# Reshaping a nanobody against a PqqD family protein

The target, a PqqD family protein from Neisseriales: MLEINPTKKIQRIDKDVTETEVEGSVVLLHIENGQYYNFNKTGSDLWNGLAQPLSMNELVKLIVDKYSITTDDCQKDILVWLNDAFEHKLIQFVD

The starting nanobody: QVQLVESGGGLVQPGRSLRLSCAASGYDISKKKVAWYRQAPGKQRELVASIGSFGFISYADSVKGRFTISRDNGKNTVYLQMNSLKPEDTAVYYCNVDRGKYWGQGTQVTVSS

A model of the two together, with the target as the first chain:
Amino acid sequence: MLEINPTKKIQRIDKDVTETEVEGSVVLLHIENGQYYNFNKTGSDLWNGLAQPLSMNELVKLIVDKYSITTDDCQKDILVWLNDAFEHKLIQFVD
Amino acid sequence: QVQLVESGGGLVQPGRSLRLSCAASGYDISKKKVAWYRQAPGKQRELVASIGSFGFISYADSVKGRFTISRDNGKNTVYLQMNSLKPEDTAVYYCNVDRGKYWGQGTQVTVSS
């Protein structure tokens, strides 16, 4: 599991994915590896927010402001989500 | 102390459905990546589907549109719904939790006339 600096900016990588939405949930097809990715509504908010550079702290605020979950639980879930997205090369660090 | 119990495998005809379960005890899987892998005789083990936080789901191309992974955190269990089964889906299916940290013993799925 990657250790992520909570203030470093992250942005989604759009160039190699085809995106659609089904019932409010984002569906991605990665063109080169053929992998399908789904997010639920909350994960879709993360993906949509990362159309622009955001830090982990800003992502936590985005979700906590919208949903009734604790900051600690949100941080843990976002960290897992970010690690999965990095592993699948869907997001990158930016400045 | 950690146990992963796969169930739901069996022998079915092509076109039928099966639902696999991976029930965990001794480890809370609600915040962990859980994946289904399969291995046919003489083949390399391959990823079938995975589920992470916030519904981060991935599928292998060979099963898209036919298989659905889901999670019931109240039961500490992950499911794989396998529809429109083909003979090529015949394999032992393994549950993997926390990126390779824990593996189940496997459940046999056989799709045959």
């Amino acid at each position: 599991m990657l250790e992520i600096n909570p203030t470093k900016k992250i942005q989604r990588i759009d160039k190699d994915v085809t995106e659609t939405e089904v019932e409010g949930s984002v569906v991605l097809l990665h063109i080169e590896n053929g992998q399908y990715y789904n997010f639920n509504k909350t994960g879709s908010d993360l993906w949509n927010g990362l159309a622009q550079p955001l830090s982990m702290n800003e992502l936590v605020k985005l979700i906590v402001d919208k949903y009734s979950i604790t900051t600690d639980d949100c941080q843990k879930d976002i960290l897992v989500w970010l690690n999965d997205a990095f592993e699948h090369k869907l997001i990158q660090f930016v400045d | 102390q950690v146990q992963l119990v796969e169930s739901g495998g069996g022998l079915v005809q092509p076109g039928r459905s099966l639902r696999l379960s991976c029930a965990a005890s001794g480890y809370d899987i609600s915040k962990k990546k859980v994946a289904w892998y399969r291995q046919a005789p003489g083949k390399q083990r391959e990823l079938v589907a995975s589920i992470g936080s916030f519904g981060f789901i991935s599928y292998a191309d060979s099963v898209k549109g036919r298989f659905t992974i889901s999670r019931d955190n109240g039961k500490n269990t992950v499911y794989l719904q396998m529809n429109s089964l083909k003979p090529e889906d015949t394999a032992v299916y393994y549950c993997n939790v926390d990126r390779g940290k824990y593996w189940g013993q496997g459940t046999q799925v056989t799709v045959s006339s």

The site joins a strand region, target G34 to F39, with a helical surface bearing W81 and the acidic D77, D84 and E87. The nanobody's CDR2 pairs with the strand and lays F54 and F56 against the helices, while basic residues from CDR1 and CDR3 meet the acids.

Numbering is sequential along each chain, not by an antibody scheme. All structures and effects on binding are computed, not measured.

## Trial 1: G52A

Problem: What does a methyl group in CDR2, G52A, do?

Solution: Predicted binding is reduced. Binder G52 only grazes target D84, and the alanine variant cannot be placed reliably. Space may be tight here.

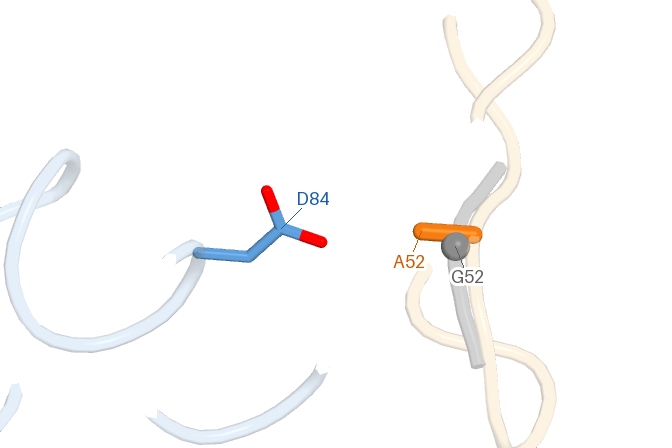
G52A near target D84, with the old side chain gray, the new one orange and target residues blue. Here and below, any dashes link polar atoms that lie close in one sampled model; the text goes by what most predictions agree on, which may be fewer bonds.

## Trial 2: G52M

Problem: How does the longer, flexible side chain of G52M fare?

Solution: It comes out far behind in the prediction. No dependable pose emerges, consistent with limited room beside target D84. Glycine stays.

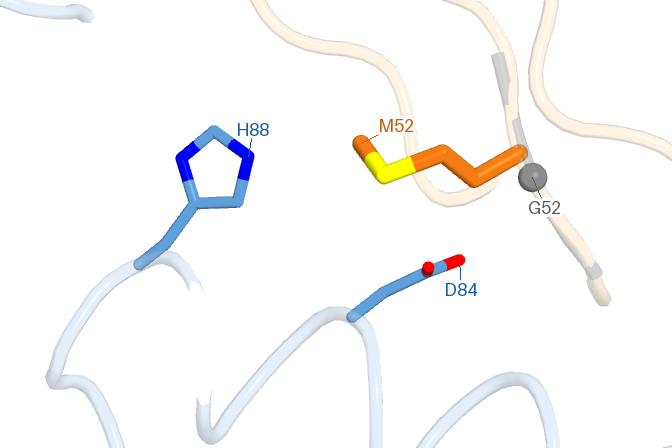
G52M with target D84 and H88.

## Trial 3: F56Y

Problem: What follows when F56Y adds a hydroxyl to a CDR2 ring?

Solution: The calculation strongly disfavors it. Binder F56 nestles among target Y37, F39, W81, D84, A85, H88 and L90. The variant's pose is uncertain, but burying a hydroxyl in this largely hydrophobic pocket is probably costly.

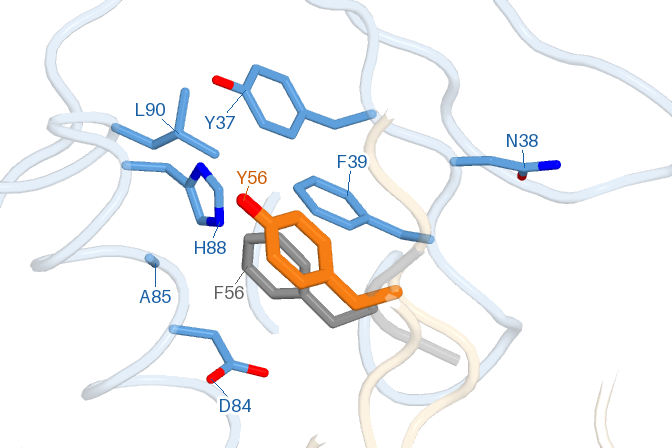
F56Y among target Y37, F39, H88 and L90.

## Trial 4: F56N

Problem: And a small amide at that position, F56N?

Solution: Predicted binding is greatly reduced, with no convincing pose. Asparagine is polar and probably too small to replace the ring against target F39 and W81.

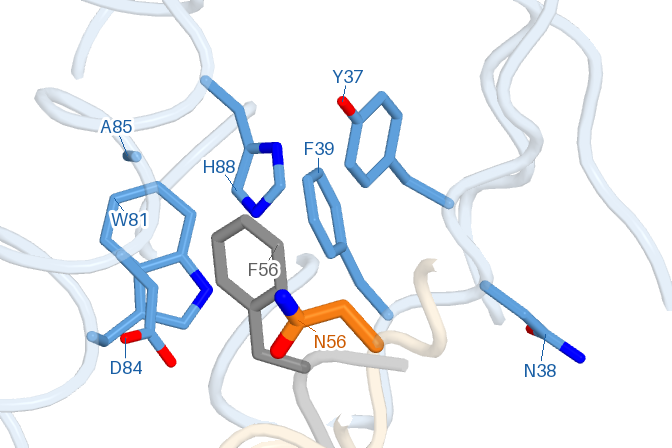
F56N among target Y37, F39, W81 and H88.

## Trial 5: K31G+S53T

Problem: What comes of trimming CDR1 and adding a methyl in CDR2, K31G+S53T?

Solution: Predicted binding is improved, making this the best design so far. Binder G31 gives up the salt bridge to target D77. T53, like serine, hydrogen-bonds to the backbone of target D77 and W81 and rests against D77 and V80. Threonine's branching may steady the loop, but neither change can be credited alone.

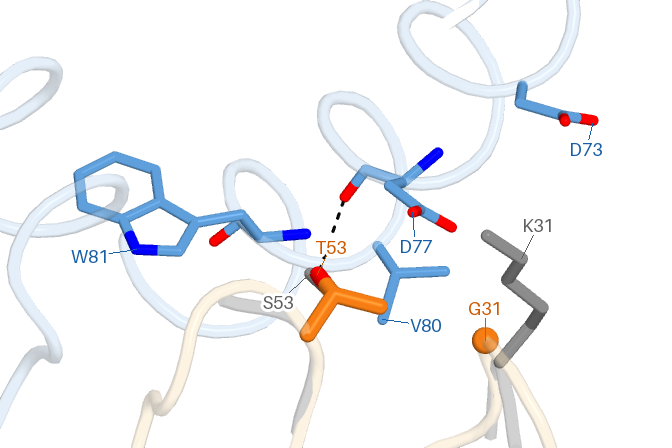
K31G+S53T with target D73, D77, V80 and W81.

## Trial 6: G31R+I57W

Problem: How do the added charge and large ring of G31R+I57W play out?

Solution: Predicted binding is essentially unchanged, and the pair is not kept. Binder R31 forms salt bridges with target D73 and D77, while W57 keeps the backbone bond to target N38 and adds packing there. The cost of desolvating and ordering these side chains may offset their contacts.

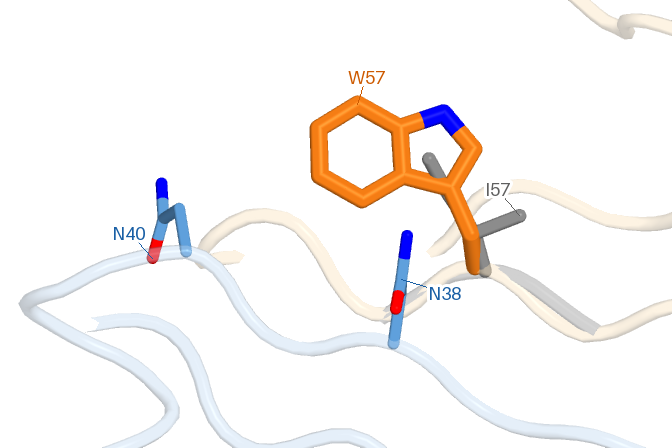
I57W beside target N38 and N40.

## Trial 7: G52A

Problem: What does G52A do with binder G31 and T53 in place?

Solution: It is computed to be very unfavorable. Alanine still only brushes target D84, but binder K33 loses its contacts with D84 and E87, and binder R99 leaves target M1. The methyl may nudge neighboring loops out of position.

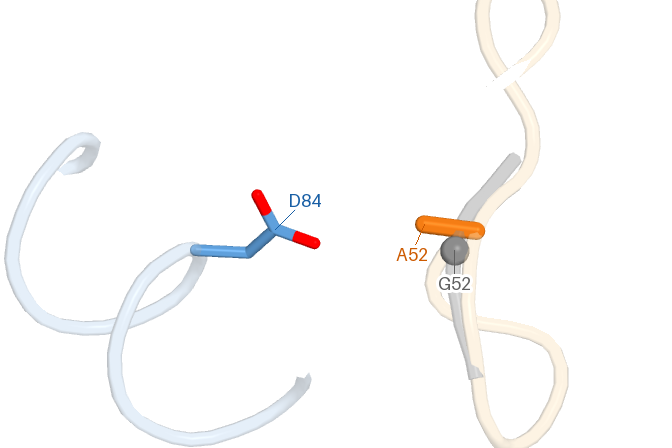
G52A next to target D84.

## Trial 8: G55Y

Problem: What happens when G55Y puts a ring on another CDR2 glycine?

Solution: The variant comes out behind in the prediction. Tyrosine packs against target N40, which glycine hardly reaches, so contacts do not explain the loss. The turn may prefer a backbone shape that glycine adopts most easily.

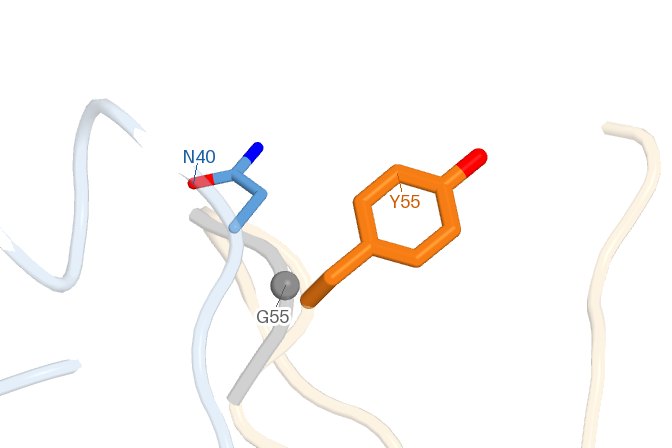
G55Y beside target N40.

## Trial 9: F54A

Problem: How does cutting a CDR2 ring back to a methyl, F54A, affect the design?

Solution: Predicted binding is sharply reduced. Binder F54 lies against target T42, L46, D77, I78 and W81, whereas alanine reaches only D77, V80 and W81. Neighboring binder T53 loses contacts too, suggesting that the ring both fills a hydrophobic pocket and positions the loop.

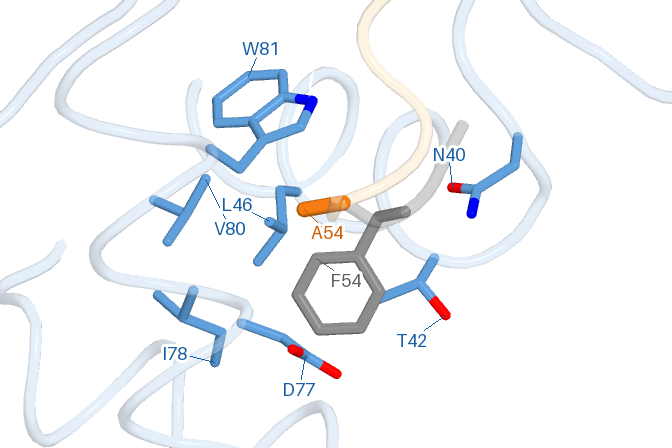
F54A with target T42, L46, I78 and W81.

## Trial 10: G55W

Problem: What is the effect of an indole in the CDR2 turn, G55W?

Solution: It is heavily disfavored by the calculation. Glycine sits lightly against target N38, F39 and N40, and the variant has no trustworthy pose. As with tyrosine, bulk or lost backbone freedom may be responsible.

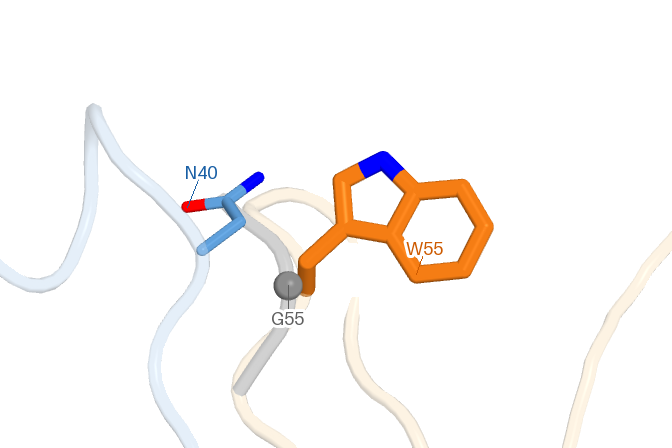
G55W near target N40.

## Trial 11: Y59L

Problem: Where does exchanging an aromatic for an aliphatic side chain, Y59L, lead?

Solution: It comes out ahead in the prediction and is carried forward. Binder L59 keeps the backbone hydrogen bond to target Y36 and adds packing against it, although binder F56 loses touch with target Y37. Leucine may fit more comfortably along the paired strands.

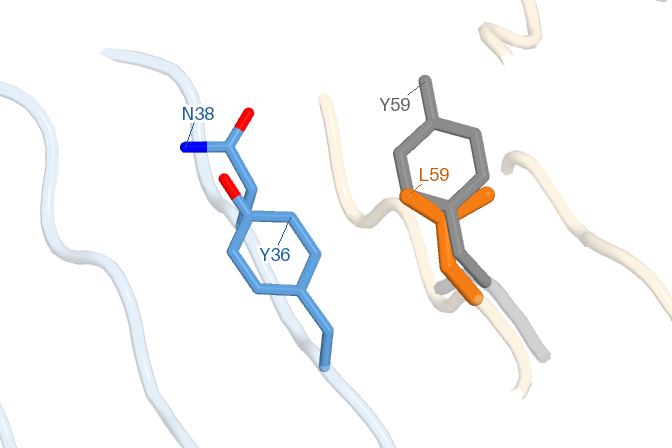
Y59L with target Y36 and N38.

## Trial 12: I57Y

Problem: What about I57Y, on the same binder strand?

Solution: Predicted binding falls steeply. Tyrosine retains the backbone bond to target N38 and adds packing, while binder D61 gains contacts with target G34 and Y36. These gains leave the result unexplained, and isoleucine stays.

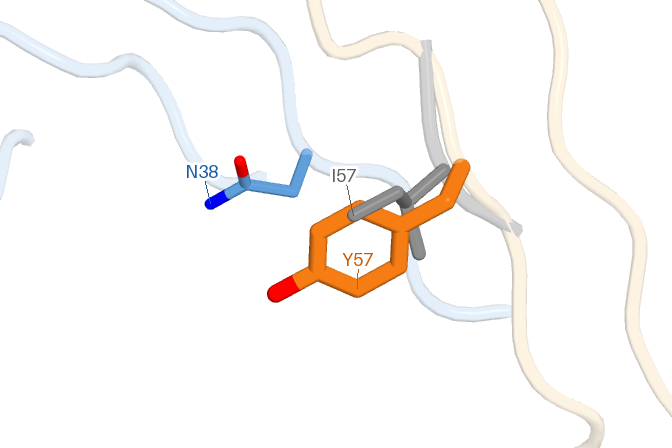
I57Y beside target N38.

## Trial 13: G55A+F56M

Problem: How does CDR2 respond to the adjacent changes G55A+F56M?

Solution: The pair is computed to be highly unfavorable and yields no reliable pose. Alanine may strain the turn, and methionine may poorly replace a flat ring against target F39, W81 and H88. Their effects cannot be separated.

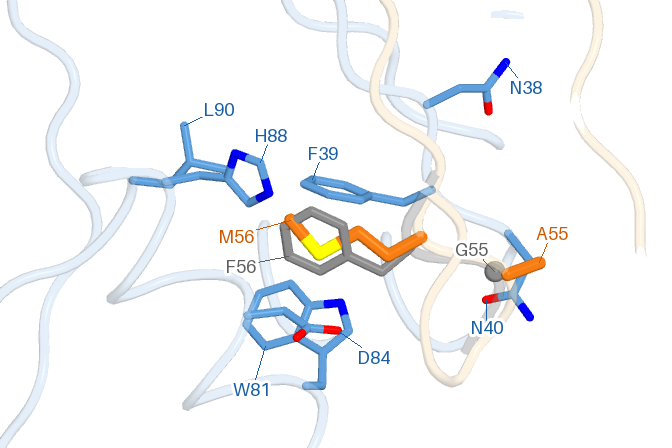
G55A+F56M with target F39, N40, W81 and H88.

## Trial 14: T53H

Problem: What does an imidazole facing the target helix, T53H, bring?

Solution: Predicted binding is much reduced. Threonine hydrogen-bonds to the backbone of target D77 and W81. Histidine is probably too large for that close approach, though its pose is unresolved.

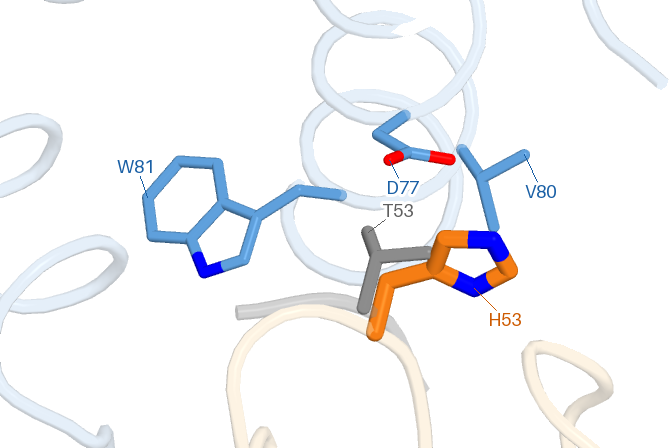
T53H with target D77, V80 and W81.

## Trial 15: R99K

Problem: What results from swapping one positive residue for another in CDR3, R99K?

Solution: The calculation disfavors it. Arginine touches target M1 and N83, hydrogen-bonds to the V80 backbone and forms salt bridges with D84 and E87. Lysine keeps only the E87 bridge, so charge alone seems insufficient.

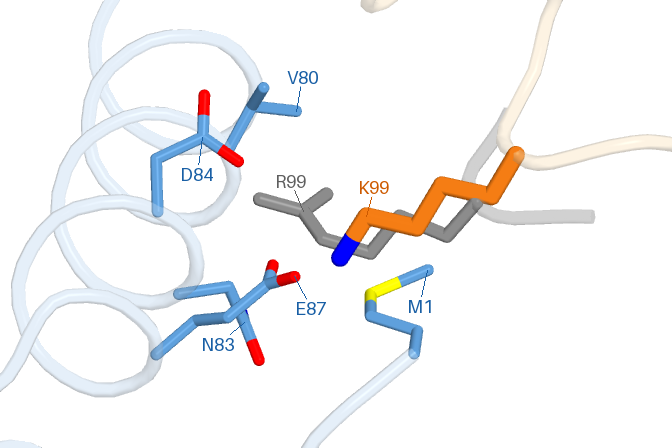
R99K with target M1, V80, N83, D84 and E87.

## Trial 16: T53S+L59Y

Problem: What if T53S+L59Y restores two starting residues?

Solution: The design lands far behind in the prediction. Both positions keep their target partners, so contacts offer no explanation. The comparison supports keeping binder T53 and L59 together, without showing the share of each.

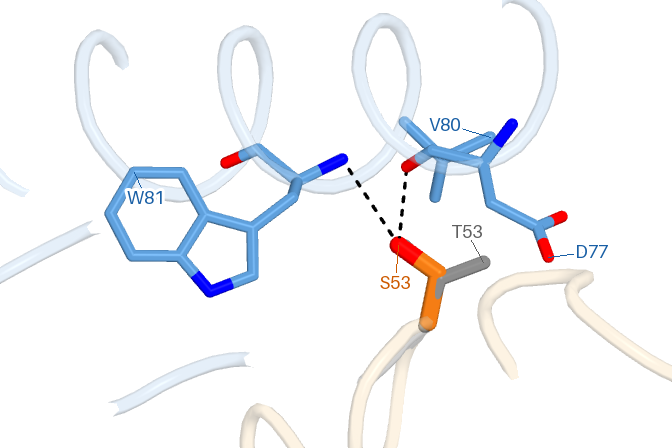
T53S with target D77, V80 and W81.

## Trial 17: R99F

Problem: How does an uncharged ring in CDR3, R99F, compare?

Solution: Predicted binding is greatly improved, and this becomes the best design so far. Phenylalanine gives up arginine's salt bridges and lies across target M1, V80, N83 and D84. Binder F56 regains target Y37, and binder A60 and D61 add hydrogen bonds to target Q35 and G34. Together with the lysine result, this suggests that broad, flat packing matters more here than charge.

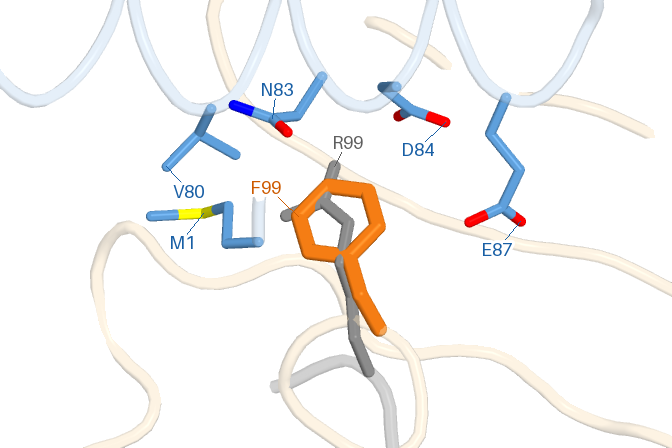
R99F with target M1, V80, N83, D84 and E87.

## Trial 18: G31F+K33V

Problem: What do two hydrophobic changes in CDR1, G31F+K33V, produce?

Solution: The calculation strongly disfavors them, and no credible pose is found. Valine cannot make binder K33's salt bridges to target D84 and E87, and phenylalanine may crowd target D77 and V80, which glycine just skims. Either change could be responsible.

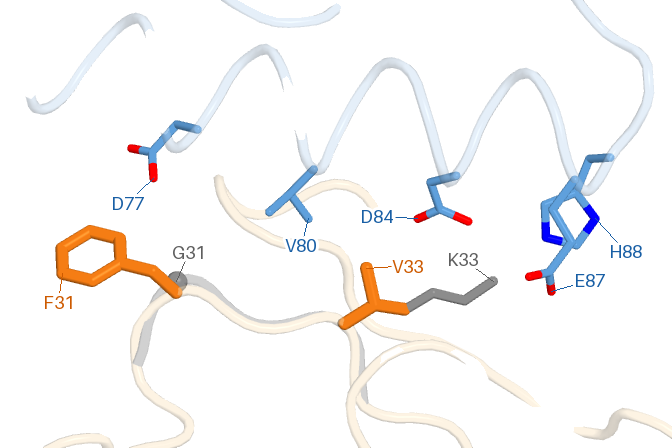
G31F+K33V laid onto the earlier design's pose, with target D77, V80, D84 and E87.

## What the target wants from a binder

The best design overall carries K31G+S53T+Y59L+R99F: QVQLVESGGGLVQPGRSLRLSCAASGYDISGKKVAWYRQAPGKQRELVASIGTFGFISLADSVKGRFTISRDNGKNTVYLQMNSLKPEDTAVYYCNVDFGKYWGQGTQVTVSS

It comes out far ahead of the start in the prediction, with a confidently modelled interface.

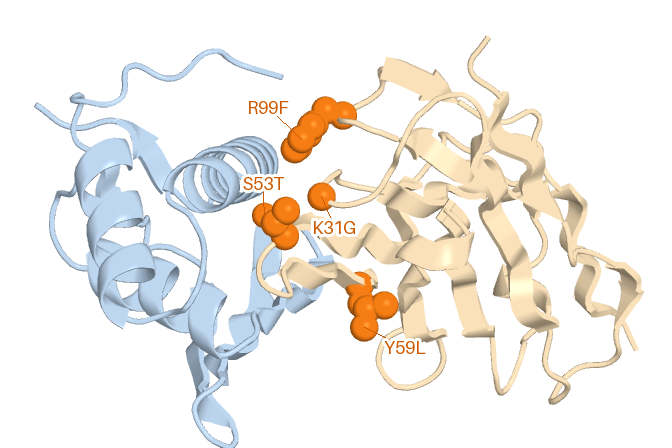
The final complex, with the target pale blue, the binder pale orange and side chains that differ from the start as orange spheres.

The predictions favor a core of binder F54 and F56 in the hydrophobic pockets around target W81, with a small hydroxyl residue, T53, reaching the helix backbone. Binder I57, L59 and D61 pair through their backbones with target N38, Y36 and G34. At the edge, the favored design has a flat, nonpolar F99 against target M1 and V80, and retains K33 opposite target D84 and E87.

The predictions also favor keeping glycine at binder positions 52 and 55, and avoiding polar groups at 56, bulk at 53, truncation at 54 and lysine at 99. Aromatic rings at 57 add contacts without improving predicted binding, so isoleucine is enough there.